Student: The target is a helix-turn-helix domain-containing protein from Enterobacteriaceae.

Target sequence: LGSNCSHFDFFFARKASMSTKNAQKEQKKESLITTHWGDDATIHGWTAIPNSLLMLQGDLGIGSTEMCILLNILMHQWPESGESISFPSIGTIASRIGVSKRTIQRGVSNLEALGILTRYQSTRNDPLTNGANIFDSTPLKEYLNKKAKGITISNSNKKKERKKERKPELHPT

Starting minibinder: GMTKAEIIIEAYRRGLLAMEPEDRKAFQDIAALDDTPDDAGAAGRPSLEQDVLDDVLHGRLKEYFFAELRRLRQ

The predicted pose of the binder on its target:
Amino acid sequence: LGSNCSHFDFFFARKASMSTKNAQKEQKKESLITTHWGDDATIHGWTAIPNSLLMLQGDLGIGSTEMCILLNILMHQWPESGESISFPSIGTIASRIGVSKRTIQRGVSNLEALGILTRYQSTRNDPLTNGANIFDSTPLKEYLNKKAKGITISNSNKKKERKKERKPELHPT
Amino acid sequence: GMTKAEIIIEAYRRGLLAMEPEDRKAFQDIAALDDTPDDAGAAGRPSLEQDVLDDVLHGRLKEYFFAELRRLRQ
């Protein structure tokens, strides 16, 4: 009755702080995903990924291991906060993917070098935080918003099509 | 004033302090495993139950973290 009741009260209070239209829209989208995949498959939630991330991964230079790492970082985000921050442990990511923690650390460094992820690390001298990793994928969000428009239609392709003219025909009249 | 990194780390610190003590300790214990050797004699991967616990604790911390982050940015 105690802490479990507090959990439900917190959840409902949070929904009440959102606009009614936004809350209904989010619940409708959630219902479509759980209906499609099934309640059991989605019992631990689901992660939304823009198609542009997948379409641009080659242009970004993201390798397959780095993509797995990135998806595991993104699954811990809370989009309704308006922030692109999460703090999954390196060990948890390594365990899910089935690689060493050293491989995850290297992959995170590669993602940082590509300019799509920022890592903040707390001091180990503070026993409370103890060197925790905090990930910020705002640079990825900015990259995708800048580049996604070019995937479907580019102004250069429109300009090339408009500049294409039929060559004059050579038959006299 | 504080850099963006300092604000984010302070929000994380305050978020941990706001957690119930048992939740905080469990979260910290999981995070501390990041510093152990990859081959620390463990026979296998952490159980899915541990992964679910980590995810639940992450969710609880993130609520406090974002509240503190908003406060620090004022």
């Amino acid at each position: 009755l105690g802490s479990n009741c507090s959990h439900f009260d917190f959840f409902f209070a949070r929904k009440a702080s959102m606009s009614t239209k936004n809350a209904q829209k989010e619940q409708k989208k959630e219902s479509l995903i759980t209906t499609h995949w099934g309640d059991d498959a989605t019992i631990h939630g689901w992660t939304a990924i823009p198609n542009s991330l997948l379409m641009l991964q080659g242009d970004l230079g993201i390798g397959s291991t780095e993509m797995c790492i990135l998806l595991n970082i993104l699954m811990h985000q809370w989009p309704e906060s308006g922030e692109s921050i999460s703090f999954p442990s390196i060990g948890t990511i390594a365990s899910r993917i089935g690689v060493s923690k050293r491989t995850i650390q290297r992959g995170v460094s590669n993602l940082e070098a590509l300019g799509i992820l920022t890592r903040y690390q707390s001091t180990r001298n503070d026993p409370l935080t103890n060197g925790a990793n905090i990930f910020d994928s705002t640079p990825l969000k900015e990259y995708l918003n800048k580049k996604a428009k070019g995937i479907t239609i580019s102004n250069s392709n429109k300009k090339k099509e408009r500049k294409k003219e039929r060559k004059p025909e050579l038959h006299p009249t | 004033g504080m850099t963006k990194a300092e604000i984010i780390i302070e929000a994380y610190r305050r978020g941990l302090l706001a957690m119930e003590p048992e939740d905080r300790k469990a979260f910290q214990d999981i995070a501390a495993l990041d510093d152990t050797p990859d081959d620390a004699g463990a026979a296998g991967r952490p159980s899915l139950e541990q992964d679910v616990l980590d995810d639940v604790l992450h969710g609880r911390l993130k609520e406090y973290f974002f509240a503190e982050l908003r406060r620090l940015r004022q």

Tutor: All structures and binding changes here come from a model's prediction and scoring of each interface, not from measurement.

Student: The first candidate puts K4Y and P37G into the binder. What happens?

Tutor: Computed binding goes down, so the starting design remains the baseline. Binder Lys4 forms a salt bridge with target Asp136, whereas tyrosine rests against target Tyr120. Glycine may also loosen the binder's loop, where neighboring Asp38 loses contacts with target Ser100 and Lys101.

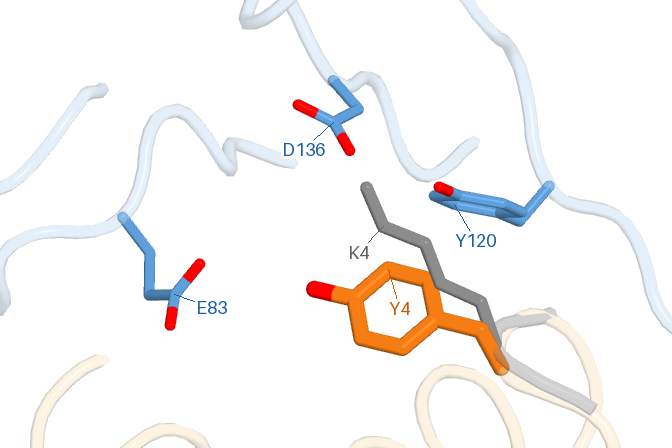
K4Y near target Tyr120 and Asp136, with the old side chain gray, the new one orange and target residues blue. Throughout, dashed lines are the polar contacts of just the one model drawn; some don't hold up in repeat predictions, and the text doesn't count them.

Student: What about G59D with K62A, in helix 3?

Tutor: The pair is predicted to stabilize the complex and becomes the baseline. Gly59 has no steady contact, but aspartate lies against target Trp78 and hydrogen-bonds to it. Ala62 gives up lysine's bond to the target's His76 backbone while still touching Trp78 and Phe87. The new bond may outweigh that loss, though neither mutation is tested alone.

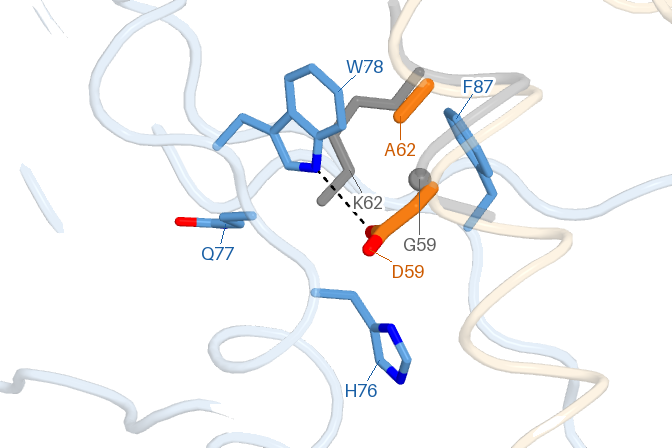
G59D and K62A beside target His76, Trp78 and Phe87.

Student: And R24I with F66R?

Tutor: This candidate is far inferior by the score, and the model cannot place it reliably. In the baseline, binder Arg24 only grazes target Leu128, while Phe66 nestles against target Trp78, Ser81, Glu83 and Ile85. A charge may suit that partly hydrophobic patch poorly.

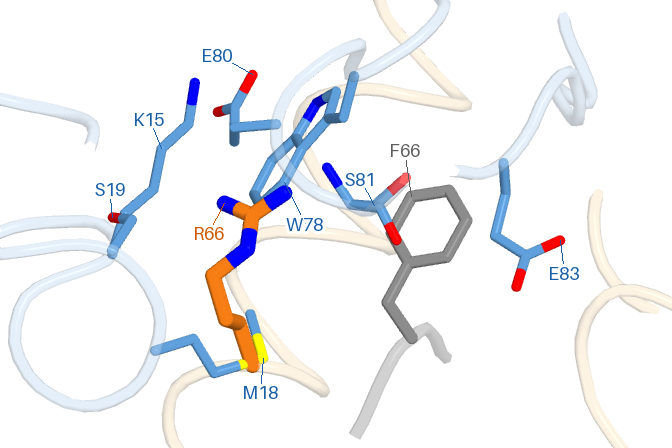
F66R laid onto the baseline's pose, near target Trp78, Ser81 and Glu83.

Student: How do A31K and D51V fare?

Tutor: They are predicted to improve binding, and both join the baseline. In helix 2, Ala31 hardly reaches target Ser89, whereas lysine leans on it and hydrogen-bonds to the target's Phe87 backbone. Val51 surrenders aspartate's salt bridge with target Arg96, but binder Asp55 takes it over, which may offset the loss.

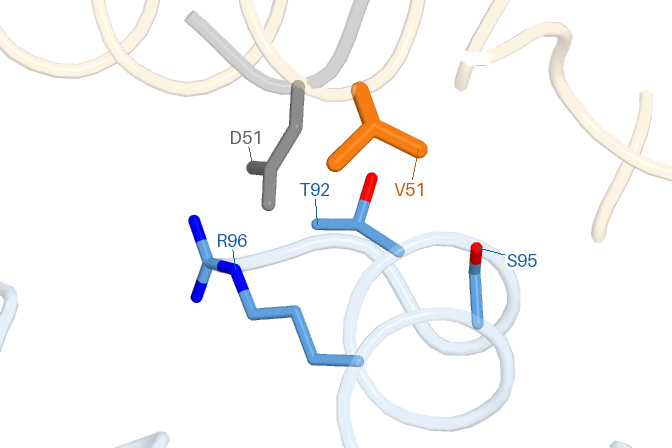
D51V near target Thr92, Ser95 and Arg96.

Student: What do R45T and E63V do?

Tutor: Computed binding holds steady, so the baseline stays. The binder's loop loses Arg45's faint contact with target Val99. Val63 still touches target Trp78 but lacks glutamate's salt bridge to target Lys15, which seems dispensable.

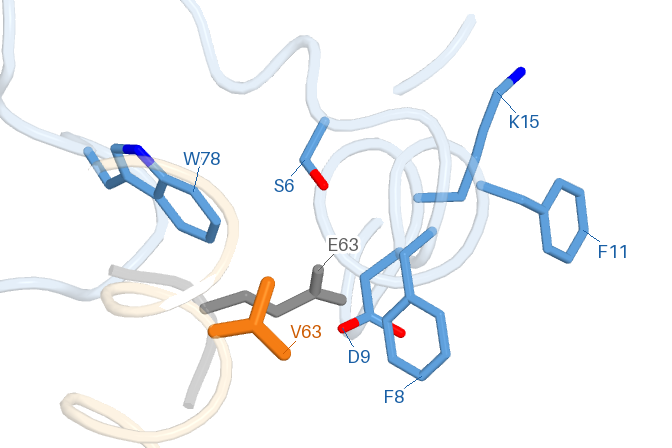
E63V beside target Lys15 and Trp78.

Student: A5D with L69M?

Tutor: The score is about the same, and neither is kept. Binder position 5 still meets target Tyr120, and methionine, another uncharged, greasy side chain, replaces leucine against target Glu83.

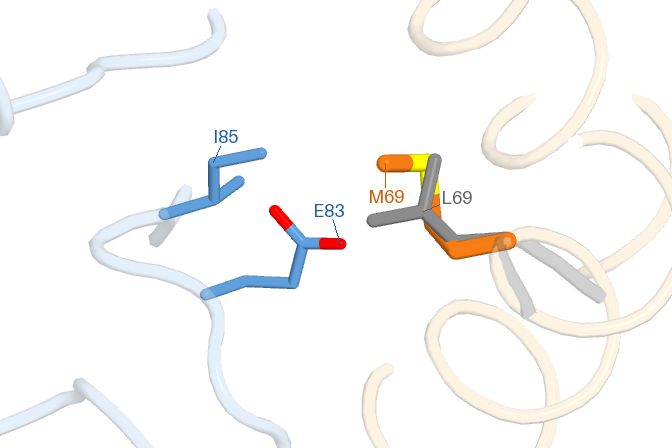
L69M near target Glu83 and Ile85.

Student: What follows from Y12A and D55E?

Tutor: They are predicted to destabilize the complex. In helix 1, Tyr12 fits among target Phe87, Thr129, Ala132 and Ile134, while alanine only brushes Ile134. Glu55 keeps contact with target His76 but loses the bridge to Arg96. Either loss could be responsible.

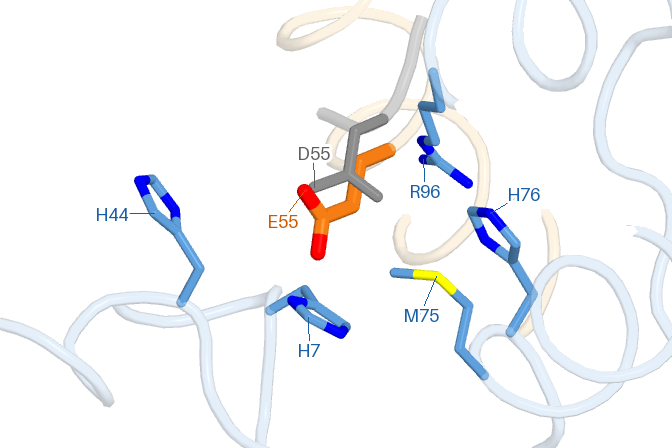
D55E near target His76 and Arg96.

Student: And K4E with A5I?

Tutor: Predicted binding is essentially unchanged, so the baseline stands. Ile5 touches target Tyr120 as alanine does, and Glu4 abandons the bridge to target Asp136. Losing that bridge therefore seems a weak explanation for the first candidate's decline.

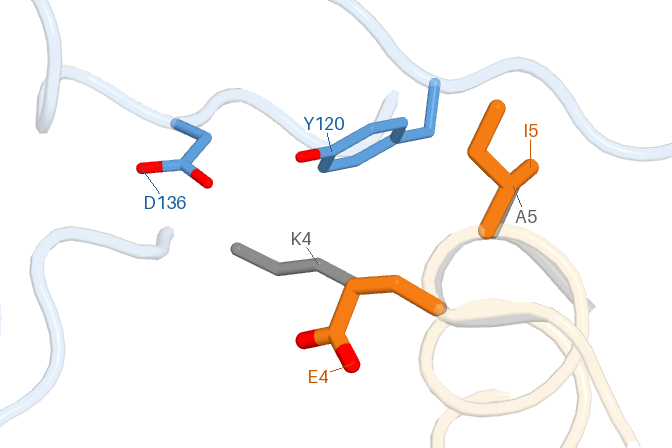
K4E and A5I near target Tyr120 and Asp136.

Student: What about L61M and F65K?

Tutor: Computed binding goes down sharply. Met61 preserves leucine's contact with target Phe87, but Lys65 reaches only Phe87, where phenylalanine also covers target Ile85. Binder Asp59 loses its hydrogen bond to target Trp78 too. The likely cause is a charge replacing a ring on a hydrophobic surface.

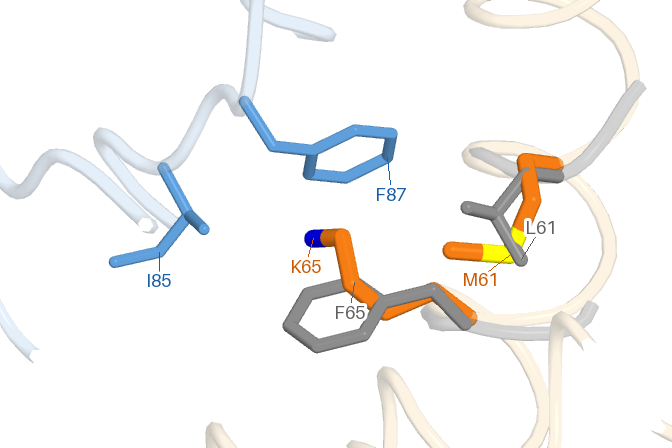
L61M and F65K beside target Ile85 and Phe87.

Student: How does K4P with T36S compare?

Tutor: It ties with the baseline by the score and is set aside. Proline again removes the bridge to target Asp136. In the binder's loop, Ser36 loses threonine's side-chain hydrogen bond to target Lys101 but retains the backbone one.

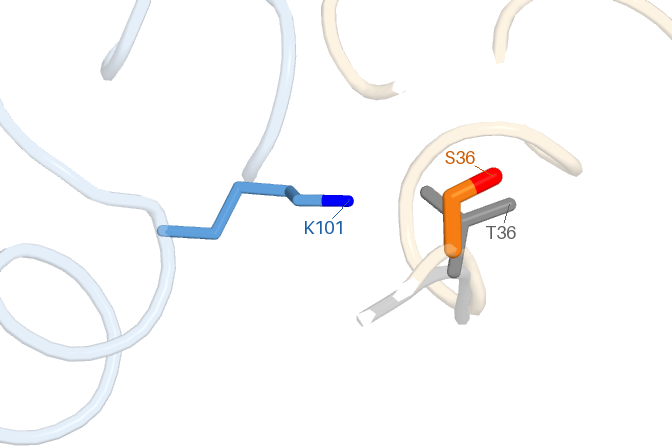
T36S beside target Lys101.

Student: K4E and D38Y?

Tutor: Computed binding hardly moves, and the baseline remains. Glu4 again lacks the salt bridge. Tyr38 lies against target Arg102, replacing aspartate's bonds to the target backbone at Lys101 and Arg102. Those bonds appear replaceable, so their weakening may not explain the first candidate either.

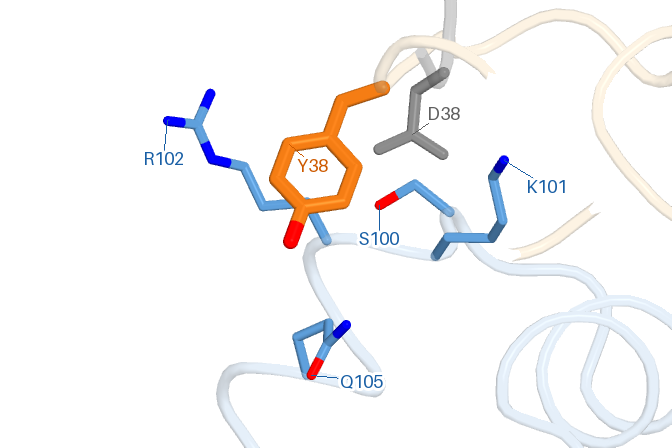
D38Y near target Ser100, Lys101 and Arg102.

Student: What happens with I8A and I30L?

Tutor: The predicted complex is about as stable, and neither is adopted. Ala8 loses target Ile85 but still touches Tyr120 and Ile134, apparently enough. Binder position 30 goes from skimming target Ser89 and Thr92 to no steady contact.

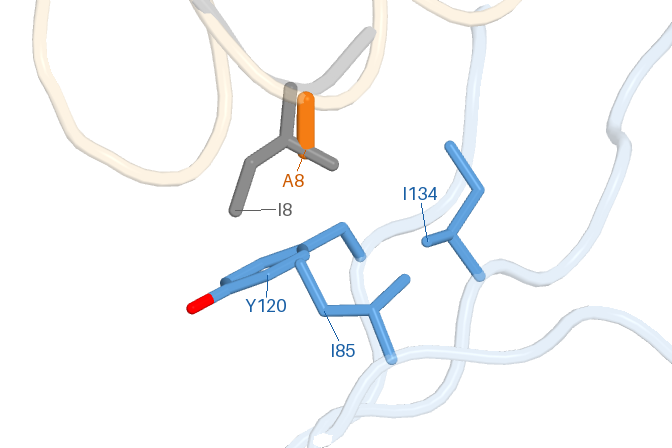
I8A near target Ile85, Tyr120 and Ile134.

Student: And D34I with D35N?

Tutor: These are predicted to impair binding. At the end of helix 2, Asp34 hydrogen-bonds to the target backbone at Ile90 and Gly91, which isoleucine's side chain cannot do, although its backbone bonds to target Lys101. Asn35 also loses aspartate's salt bridge with target Arg124. Both negative charges go together, so their shares are unclear.

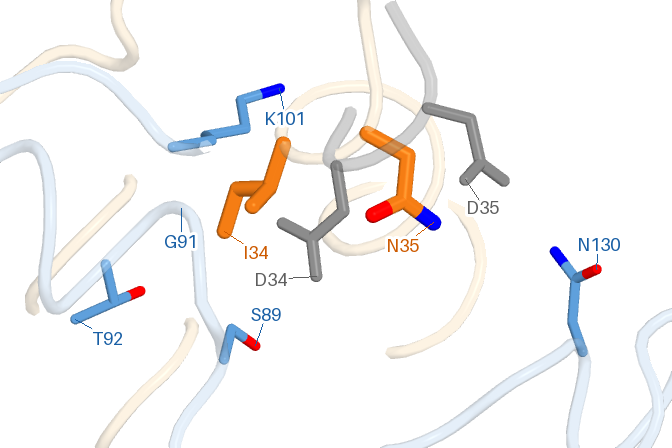
D34I and D35N near target Ser89, Gly91 and Lys101, with the old binder laid onto the new pose.

Student: What about K31R and F66M?

Tutor: The score shows no real change, so the baseline holds. Arg31 reproduces lysine's contacts. Met66 keeps target Ser81 and Glu83 but loses Trp78 and Ile85. A ring thus seems optional here, and the earlier F66R failure may reflect its charge or the accompanying R24I.

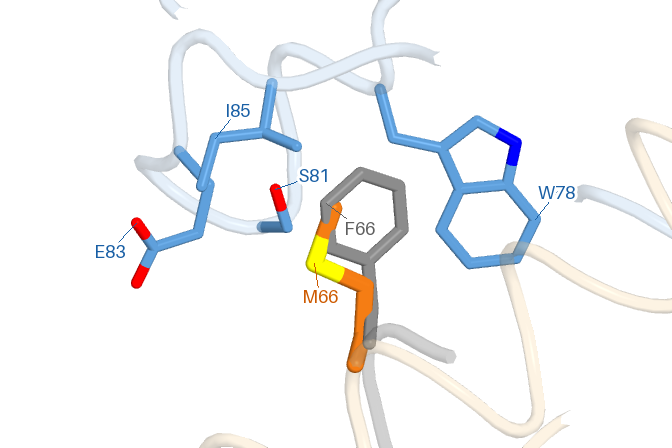
F66M near target Trp78, Ser81, Glu83 and Ile85.

Student: How do L33E and L69E do?

Tutor: They are predicted to destabilize the complex severely. Glu33 keeps leucine's backbone bond to target Lys101, but Glu69 brings a negative charge right up to target Glu83. Repulsion would fit the tolerance of neutral methionine there, though L33E may contribute.

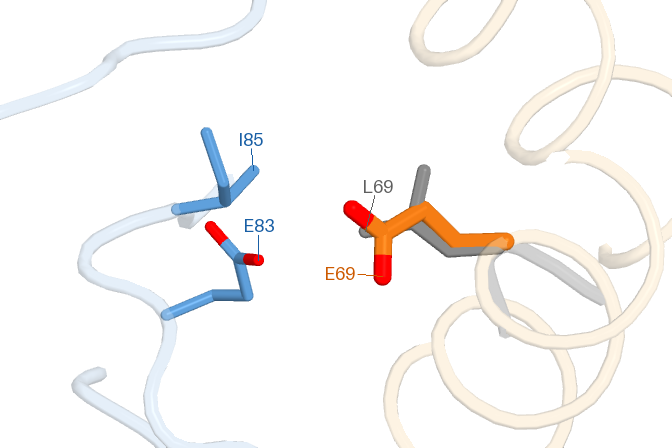
L69E near target Glu83 and Ile85.

Student: D34N with P37G?

Tutor: That candidate is inferior by the score. Asn34 hydrogen-bonds to target Ser89 and, backbone to backbone, to Gly91, but loses aspartate's hold on Ile90. Gly37 loses proline's light touch on target Lys101, and binder Asp35 parts from target Arg124. Both candidates containing P37G decline, hinting that loop stiffness matters.

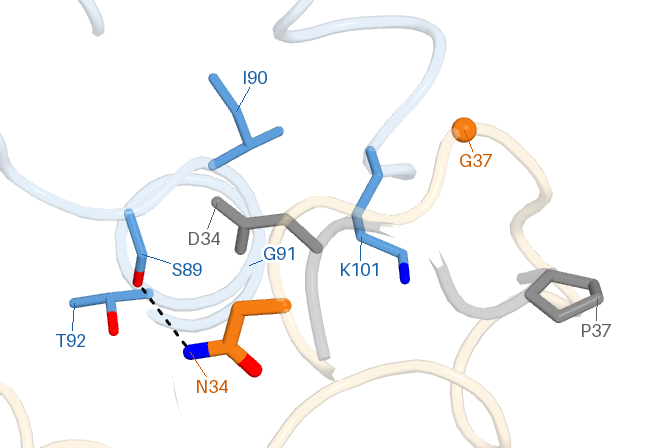
D34N and P37G near target Ser89, Ile90, Gly91 and Lys101.

Student: And Y12F with K31A?

Tutor: Computed binding stays level, and the baseline is retained. Phe12 keeps tyrosine's contacts, suggesting that the ring matters more than the hydroxyl. Ala31 drops the bond to the target's Phe87 backbone, so the earlier gain may owe more to D51V than to A31K.

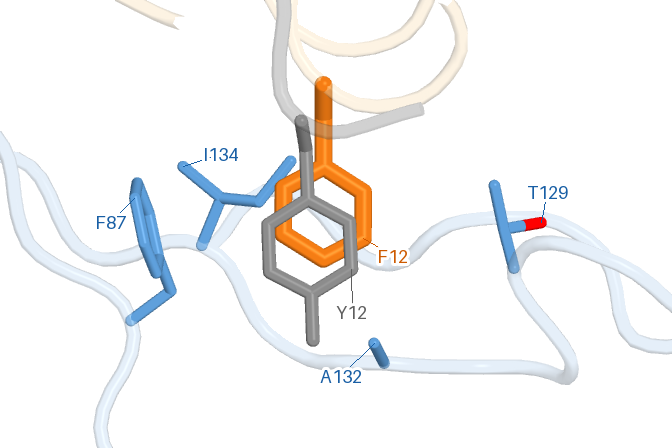
Y12F among target Phe87, Thr129, Ala132 and Ile134.

Student: What do D34W and D35E give?

Tutor: Computed binding plunges, and no trustworthy arrangement emerges, so the new contacts are unknown. Bulky tryptophan may not fit where aspartate meets the target's Ile90 and Gly91 backbone. Glu35 keeps the charge that pairs with target Arg124 but changes its reach.

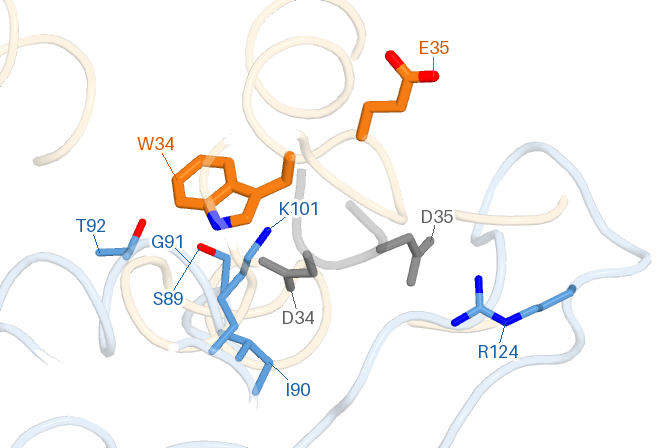
D34W and D35E laid onto the baseline's pose, near target Ile90, Gly91 and Arg124.

Student: Which design is best overall?

Tutor: The one carrying A31K, D51V, G59D and K62A. Its interface is confidently modelled, and it is far superior to the start by the score.

Final sequence: GMTKAEIIIEAYRRGLLAMEPEDRKAFQDIKALDDTPDDAGAAGRPSLEQVVLDDVLHDRLAEYFFAELRRLRQ

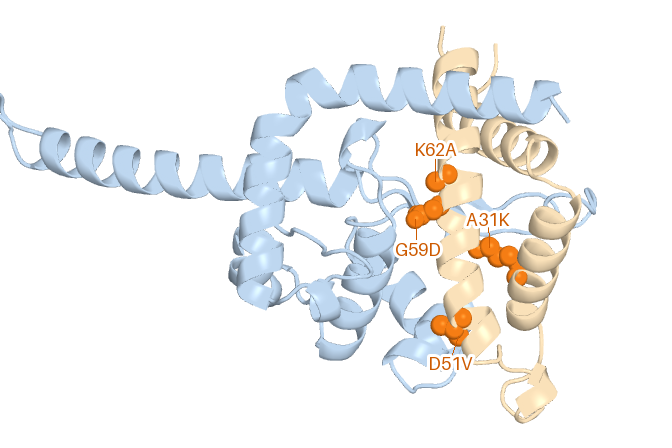
The final complex, with the target pale blue, the binder pale orange and side chains differing from the start as orange spheres.

Student: So what does this target want from a binder?

Tutor: The mutations come in pairs, so single positions are judged by inference. The predictions favor hydrophobic cover for target Ile85, Phe87 and Ile134, through an aromatic ring at binder position 12 and phenylalanine at 65. Positions 66 and 69 suit sizeable nonpolar side chains, including methionine.

They also favor well-placed aspartates: binder Asp34 against the target's Ile90 and Gly91 backbone, Asp35 with target Arg124, Asp55 with target Arg96 and Asp59 with target Trp78. Keep these alongside the binder's Pro37, Val51 and Ala62. The salt bridges from binder positions 4 and 63 look optional.

The changes to avoid, by these predictions, are positive charge at binder 65 or 66, negative charge at 69, alanine at 12, glycine at 37 and replacing Asp34.